A binder for thioredoxin faces a mixed chemical problem. The site combines nonpolar side chains, exposed loop backbone and several charged residues. Nonpolar surface generally favors close cover, while backbone groups and charges need polar partners to replace the water they lose. The difficulty is putting each kind of chemistry in its place. Every structure and binding outcome below is computed rather than measured.

Target sequence: MSAEIASSSVLQRCPSCGKQNRLKPGRLETSARCGACGTMIPAIGVPLEVDAGLFDQIVRASEAPVLVDFWAEWCGPCKMAAPEVARAAESLAGRAIVLKVDTERNGALAARYGVRAIPNFVVFQGGQPVSQRAGLMPSHELASWVASFAHPTATAQKRAP

Starting binder: DEYERYVKYLRIYYDDFKKRGGKRRPPWLSDDEELVEKYDEFVRSSMRKAYELKGLDVEELDRELDRIENDEEFDRFMKRLLEKLER

The two are predicted to dock like this:
């Protein structure tokens, strides 16, 4: 289940027919139907590399929690974190959105959220940062942390009364 | 590939350690002891996982790590570790 960024849009390829489908920033945590063949396209389960523009669109529009991984290519620990973030995104599919922001290309965005050390993880909900942690975390810790901010969706119930 | 993933983490870590002139503390983590501890814990956990998956003695690994007193000893340890795991 791959997703791509093109023209400030999230595209997801249909697993059945291969057609690219444009997804709305506020509906990334839900499944969709392919416009060409009607096949169900599962919720995004991979981290999305975004610039500041698409970051703003997704964070402001999403009702689900958004985990943002601030990273840089020169950062050894960030390279170690990347597979763990990918595994967390797979686990969080349907419940949260996972973004990656390259701090070398988006320094103003990183500064906006007080990113002073990387890897740096910020959870957003309702367009606002609600929790922030720096440093390496294994995938299950990332997923559990993000899930603690999620409200039940139509497809998943994560909170007990 | 769980094994390969942990060995890759250890290779990334060691290469970064060498680039820093053989110092275990990354300069970009600055003086934040909590972040350094998270980094070290992640690396040690990766070592243990690789050992478990290869059927090696995790308790001996821990004892060797606890005996390391300086960066030069650590460098030699990591070199031997990676030679063992990447074989």

The binder's first helix lies along the target's Gly76 to Arg87. A binder loop touches the target's Pro77, and the second helix meets the target's Pro77, Met80, Glu84, Ala134 and Leu136. Each round makes substitutions in the reference, the best binder so far.

## Round 1: position 35

Q: Does Leu35Glu hurt the binder's predicted binding?

A: Yes, severely. Leu35, in the second helix, rests against the target's Ala134. With glutamate there, no reliable complex emerges. A plausible reason is that a carboxylate pays to shed water beside a methyl group that cannot compensate it. The starting design remains the reference.

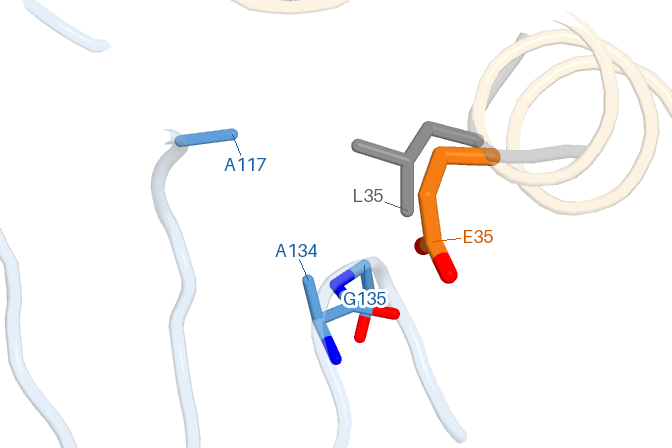
Leu35Glu, laid onto the earlier pose, beside the target's Ala117, Ala134 and Gly135, with the old side chain gray, the new one orange and target residues blue. Throughout, dashed lines are the polar contacts of just the one model drawn; some don't hold up in repeat predictions, and the text doesn't count them.

## Round 2: position 35

Q: What's the verdict on Leu35Ala?

A: Neutral, with predicted binding about unchanged. Alanine still touches the target's Ala134, and the binder's Tyr13 gains contact with the target's Met80. Leucine's bulk seems dispensable, which suggests that glutamate's problem is its charge. The reference keeps Leu35.

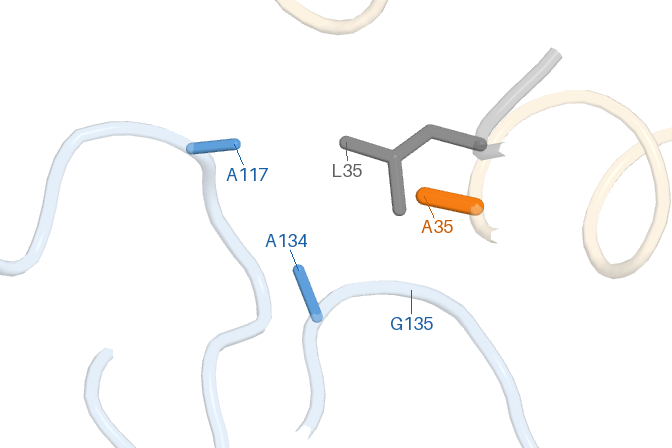
Leu35Ala beside the target's Ala117, Ala134 and Gly135.

## Round 3: position 12

Q: What does Ile12His do to affinity for the target?

A: It lowers predicted affinity sharply. Ile12, in the first helix, fits against the target's Gly76, Lys79 and Met80. The histidine variant has no dependable placement. A flat, polar ring is probably a poor replacement for a branched hydrocarbon next to methionine. Ile12 stays.

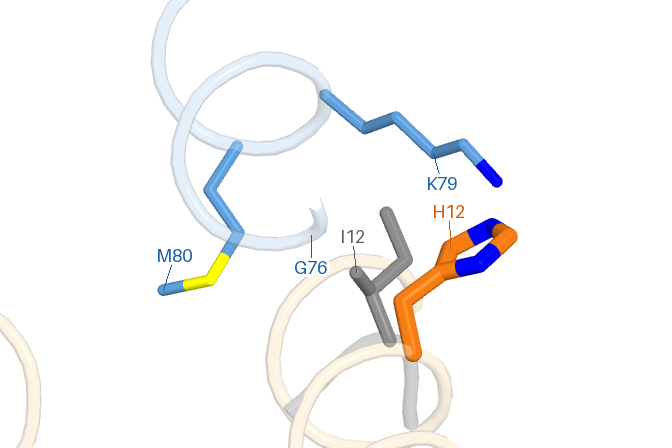
Ile12His, laid onto the earlier pose, with the target's Gly76, Lys79 and Met80.

## Round 4: positions 28, 59 and 81

Q: Which better describes the variant with Trp28Glu, Glu59Asp and Leu81Ile: a stronger binder than the reference, or a weaker one?

A: A stronger one, by prediction. Trp28, in the binder's loop, contacts only the target's Pro77. Glu28 keeps that contact and reaches the target's Trp74, Cys75 and Ile118. It hydrogen-bonds to the backbone of the target's Gly76, while its own backbone pairs with that of Ile118. The binder's Pro26 also settles against Pro77.

Binder positions 59 and 81, in the third and fourth helices, have no lasting target contact before or after. Glu28 is therefore the likeliest contributor, perhaps by satisfying exposed backbone, although it is not tested alone. All three substitutions enter the reference.

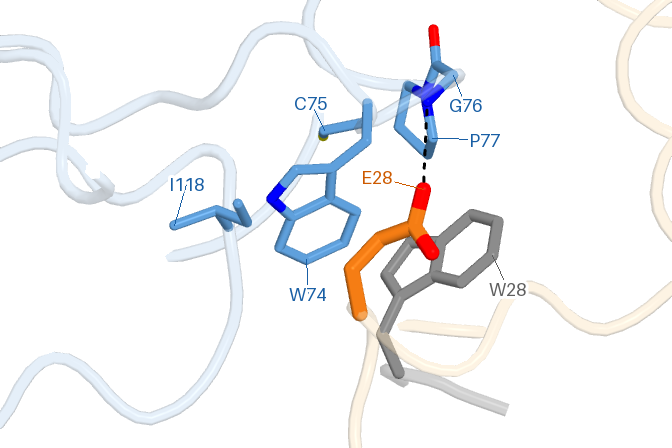
Trp28Glu with the target's Trp74, Cys75, Gly76, Pro77 and Ile118.

## Round 5: position 38

Q: Will the target be bound less tightly after Lys38Arg?

A: No, more tightly in the prediction. Lys38, in the second helix, hydrogen-bonds to the backbone of the target's Ala134. Arginine keeps that bond and also reaches the backbone of the target's Leu136. Its broad guanidinium group can donate in several directions, which plausibly suits this run of carbonyls. Arg38 is carried forward.

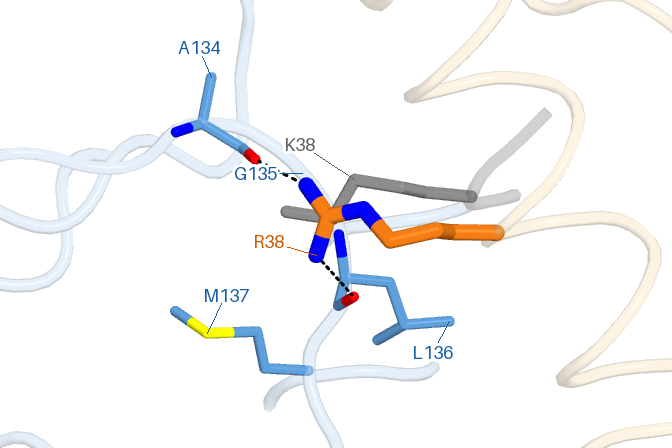
Lys38Arg beside the target's Ala134, Gly135, Leu136 and Met137.

## Round 6: position 39

Q: What happens to binding of the target when the binder carries Tyr39Met?

A: Predicted binding deteriorates greatly. From the second helix, Tyr39 covers the target's Pro77, Met80 and Leu136, whereas methionine only grazes Pro77. The binder's loop suffers too: Pro26 leaves Pro77, and Glu28 loses its contact with the target's Cys75 and its bond to Gly76. The ring may help seat this loop as well as covering nonpolar surface. Tyr39 stays.

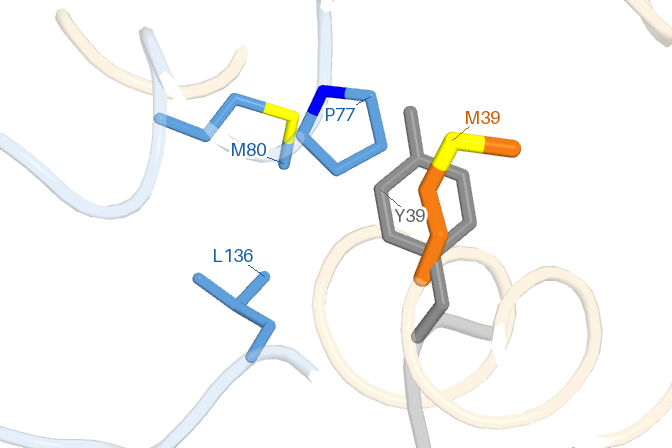
Tyr39Met with the target's Pro77, Met80 and Leu136.

## Round 7: positions 9, 26 and 28

Q: Do Tyr9Phe, Pro26Ser and Glu28Asn together hurt binding?

A: Yes, predicted binding is far weaker. In the reference, the first helix's Tyr9 lies against the target's Met80, Pro83 and Glu84 and hydrogen-bonds to Glu84. Phenylalanine lacks the hydroxyl for that bond. Serine removes the ring touching the target's Pro77, and asparagine shortens and neutralizes residue 28. No trustworthy complex results, and the blame cannot be apportioned. None is kept.

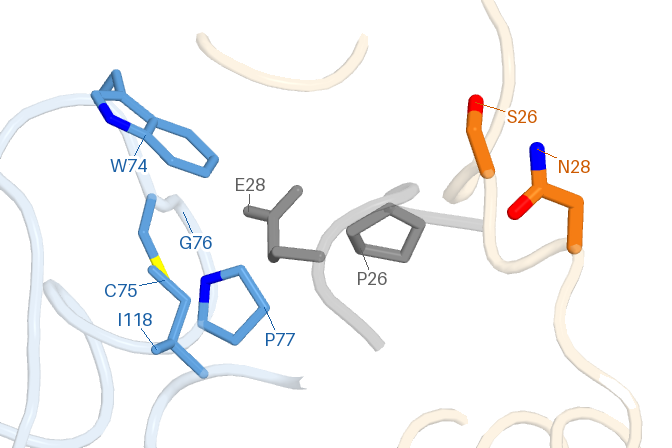
Glu28Asn and Pro26Ser, laid onto the earlier pose, with the target's Trp74 to Pro77 and Ile118.

## Round 8: positions 5, 9 and 38

Q: What's the verdict on Arg5Leu, Tyr9Phe and Arg38Gln?

A: Very unfavorable, with much weaker predicted binding. Leucine cannot form the salt bridge from the first helix's Arg5 to the target's Glu84, and phenylalanine removes Tyr9's bond to the same residue. Glutamine is shorter than Arg38, which reaches the backbone of the target's Ala134 and Leu136. The variant finds no settled position. Losing these partners for Glu84 may be costly, but no substitution is isolated here. The reference stands.

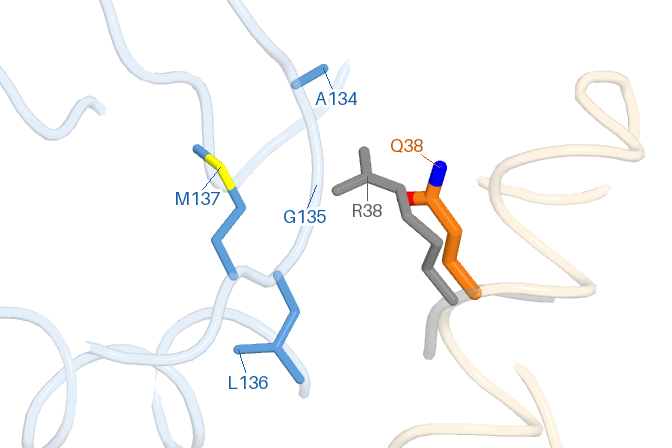
Arg38Gln, laid onto the earlier pose, beside the target's Ala134 to Met137.

## Round 9: positions 26, 28 and 35

Q: What do Pro26Met, Glu28Pro and Leu35Ile do to affinity?

A: They lower it in the prediction. Met26 and Pro28 make no lasting target contact, so Glu28's hydrogen bonds disappear, and the binder's Pro26 and Leu29 contacts with the target's Pro77 are lost. Proline has neither a carboxylate nor a backbone NH to offer. Ile35 keeps the target's Ala134 and adds Gly135, so the loop is the likelier source of the loss. The set is dropped.

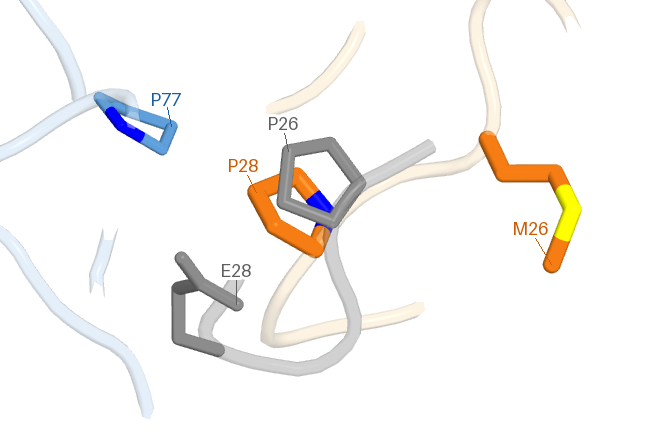
Glu28Pro and Pro26Met near the target's Pro77, with the old binder laid onto the new pose.

## Round 10: positions 28, 35 and 39

Q: Is the variant with Glu28Tyr, Leu35Ala and Tyr39Arg a stronger binder than the reference, or a weaker one?

A: Neither; it is predicted to bind about equally. Tyr28 holds no persistent contact, the binder's Pro26 and Leu29 leave the target's Pro77, and Arg39 retains only the target's Leu136. Ala35 still meets the target's Ala134. The binder's Ile12 gains contact with the target's Gly76, while Arg38 gives up its bond to Leu136, touches Gly135 and nears the like-charged Arg133.

These contacts do not explain the level result. It does show that Glu28 and Tyr39 can be replaced in some combinations. The reference is unchanged.

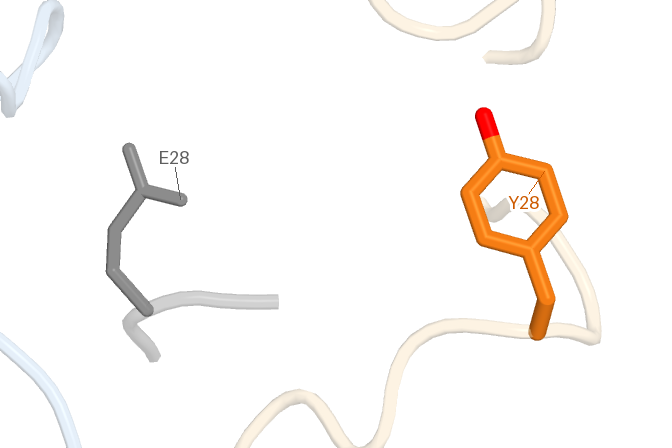
Glu28Tyr, with the old binder laid onto the new pose and no target residue close enough to draw.

## Round 11: positions 28, 29 and 43

Q: Will the target be bound less tightly after Glu28Leu, Leu29Met and Val43Ile?

A: Yes, much less tightly in the model. Leu28 loses glutamate's hydrogen bonds and, like Met29, only brushes the target's Ile118. Binder residues 26 and 29 no longer lie against the target's Pro77. In the second helix, Ile43 meets the target's Met80 more fully than valine does. Loosening of the loop may outweigh that gain, though round 10 shows that such losses are not always decisive. None is adopted.

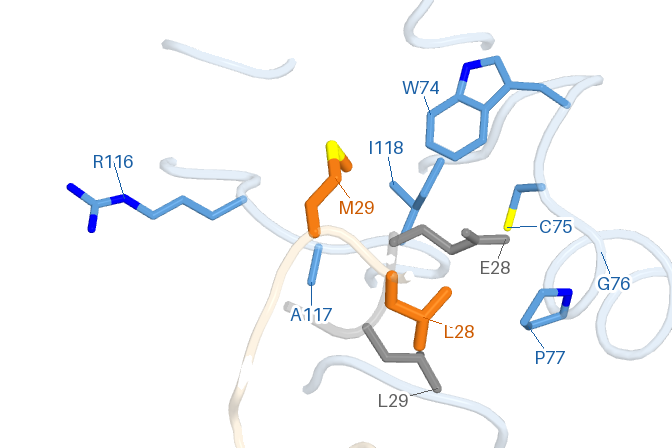
Glu28Leu and Leu29Met with the target's Trp74 to Pro77 and Arg116 to Ile118.

## Round 12: position 20

Q: What happens to binding when the binder carries Arg20Asn?

A: Predicted binding stays about level. Arg20, in the first helix, only skims the target's Trp74 and Gly76, and asparagine makes no regular contact. The binder's Lys19 gains a hydrogen bond to the Trp74 backbone, while Leu29 leaves the target's Pro77. Position 20 appears peripheral, and the reference keeps arginine.

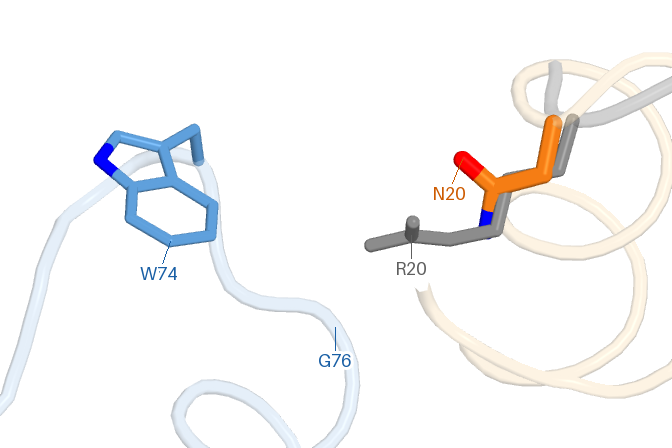
Arg20Asn near the target's Trp74 and Gly76.

## Round 13: position 35

Q: Does Leu35Ala hurt binding in the present reference?

A: No, it is predicted to help. Alanine keeps the contact with the target's Ala134, and the binder's Ser30 now meets the target's Ala117. The binder's Arg38 loses its bond to the target's Leu136, touching Gly135 and approaching Arg133 instead.

The same substitution is neutral in round 2, before Glu28, Arg38 and the other retained changes. A smaller side chain may let this altered binder settle more snugly, so the benefit seems to depend on context. Ala35 joins the reference.

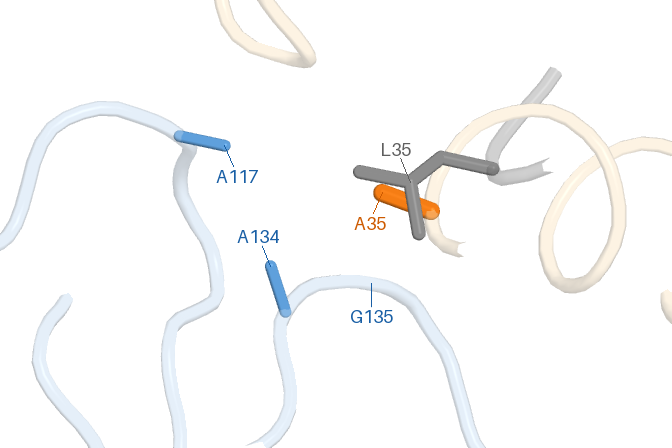
Leu35Ala with the target's Ala117, Ala134 and Gly135.

## Round 14: position 5

Q: What's the verdict on Arg5Leu alone?

A: Unfavorable, with weaker predicted binding. Arg5 forms a salt bridge with the target's Glu84 and lies against the like-charged Arg87. Leucine touches only the target's Pro83, and the binder's Arg38 loses contact with the target's Gly135. The salt bridge seems worth more than any repulsion from Arg87. Arg5 stays.

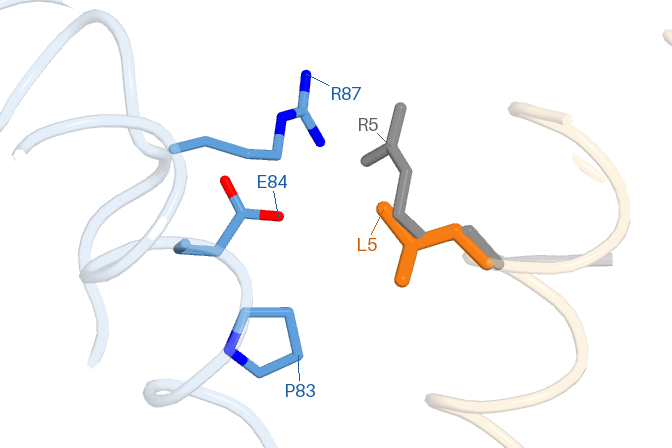
Arg5Leu with the target's Pro83, Glu84 and Arg87.

## Round 15: position 42

Q: What does Phe42Glu do to affinity?

A: It lowers predicted affinity drastically. Phe42, in the second helix, nestles among the target's Met80, Glu84, Leu136 and Pro138. With glutamate, the model cannot place the binder reliably. The substitution removes a large nonpolar ring and would put a negative charge near Glu84, and either could be responsible. Phe42 stays.

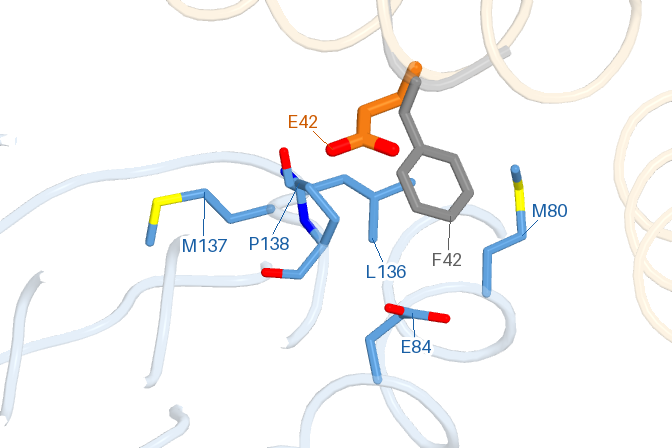
Phe42Glu, laid onto the earlier pose, with the target's Met80, Glu84, Leu136, Met137 and Pro138.

## Round 16: position 42

Q: Which better describes the Phe42Ala variant: a stronger binder than the reference, or a weaker one?

A: A far weaker one, by prediction, with no credible bound arrangement. Alanine adds no charge, but is too short to span the target's Met80, Leu136 and Pro138 as phenylalanine does. Together with round 15, this points to loss of the ring's nonpolar bulk as sufficient to disrupt the interface. Phe42 is retained.

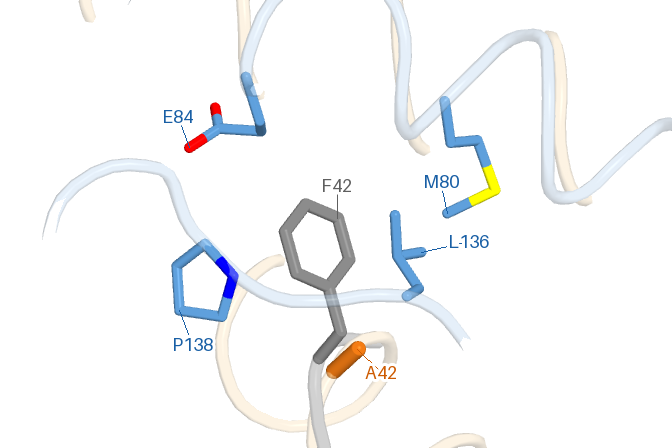
Phe42Ala, laid onto the earlier pose, with the target's Met80, Glu84, Leu136 and Pro138.

## What the predictions favor

The best design is the round 13 variant, carrying Trp28Glu, Leu35Ala, Lys38Arg, Glu59Asp and Leu81Ile. It is predicted to bind far better than the start, with a confidently modelled interface.

Final binder: DEYERYVKYLRIYYDDFKKRGGKRRPPELSDDEEAVERYDEFVRSSMRKAYELKGLDVDELDRELDRIENDEEFDRFMKRILEKLER

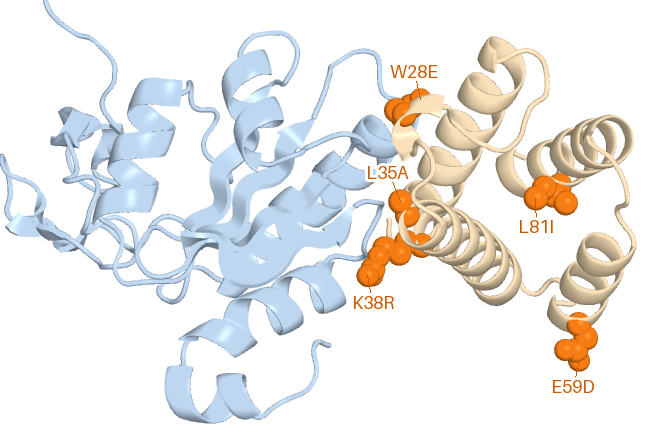
The whole final complex, with the target pale blue, the binder pale orange and side chains that differ from the start as orange spheres.

The predictions favor nonpolar cover over the target's Pro77, Met80, Leu136 and Pro138, supplied by the binder's Ile12, Tyr39 and Phe42. The target's Glu84 favors a positive partner at binder position 5. It also accepts a hydrogen bond from Tyr9, whose hydroxyl is never tested alone.

Along the target's exposed backbone, the predictions favor glutamate at binder position 28, bonding to Gly76 and Ile118, although round 10 shows that it is not indispensable. Arginine is preferred to lysine at binder position 38. In the final model it rests against the target's Gly135 and Met137 without its earlier hydrogen bonds, so those bonds may not be its whole value. Beside the target's Ala134, binder position 35 favors a small nonpolar side chain once the other changes are present.

The predictions argue against glutamate at binder positions 35 and 42, alanine at 42, histidine at 12, methionine at 39 and leucine at 5. Combinations that pull the binder's loop away from the target's Pro77 usually fare poorly too.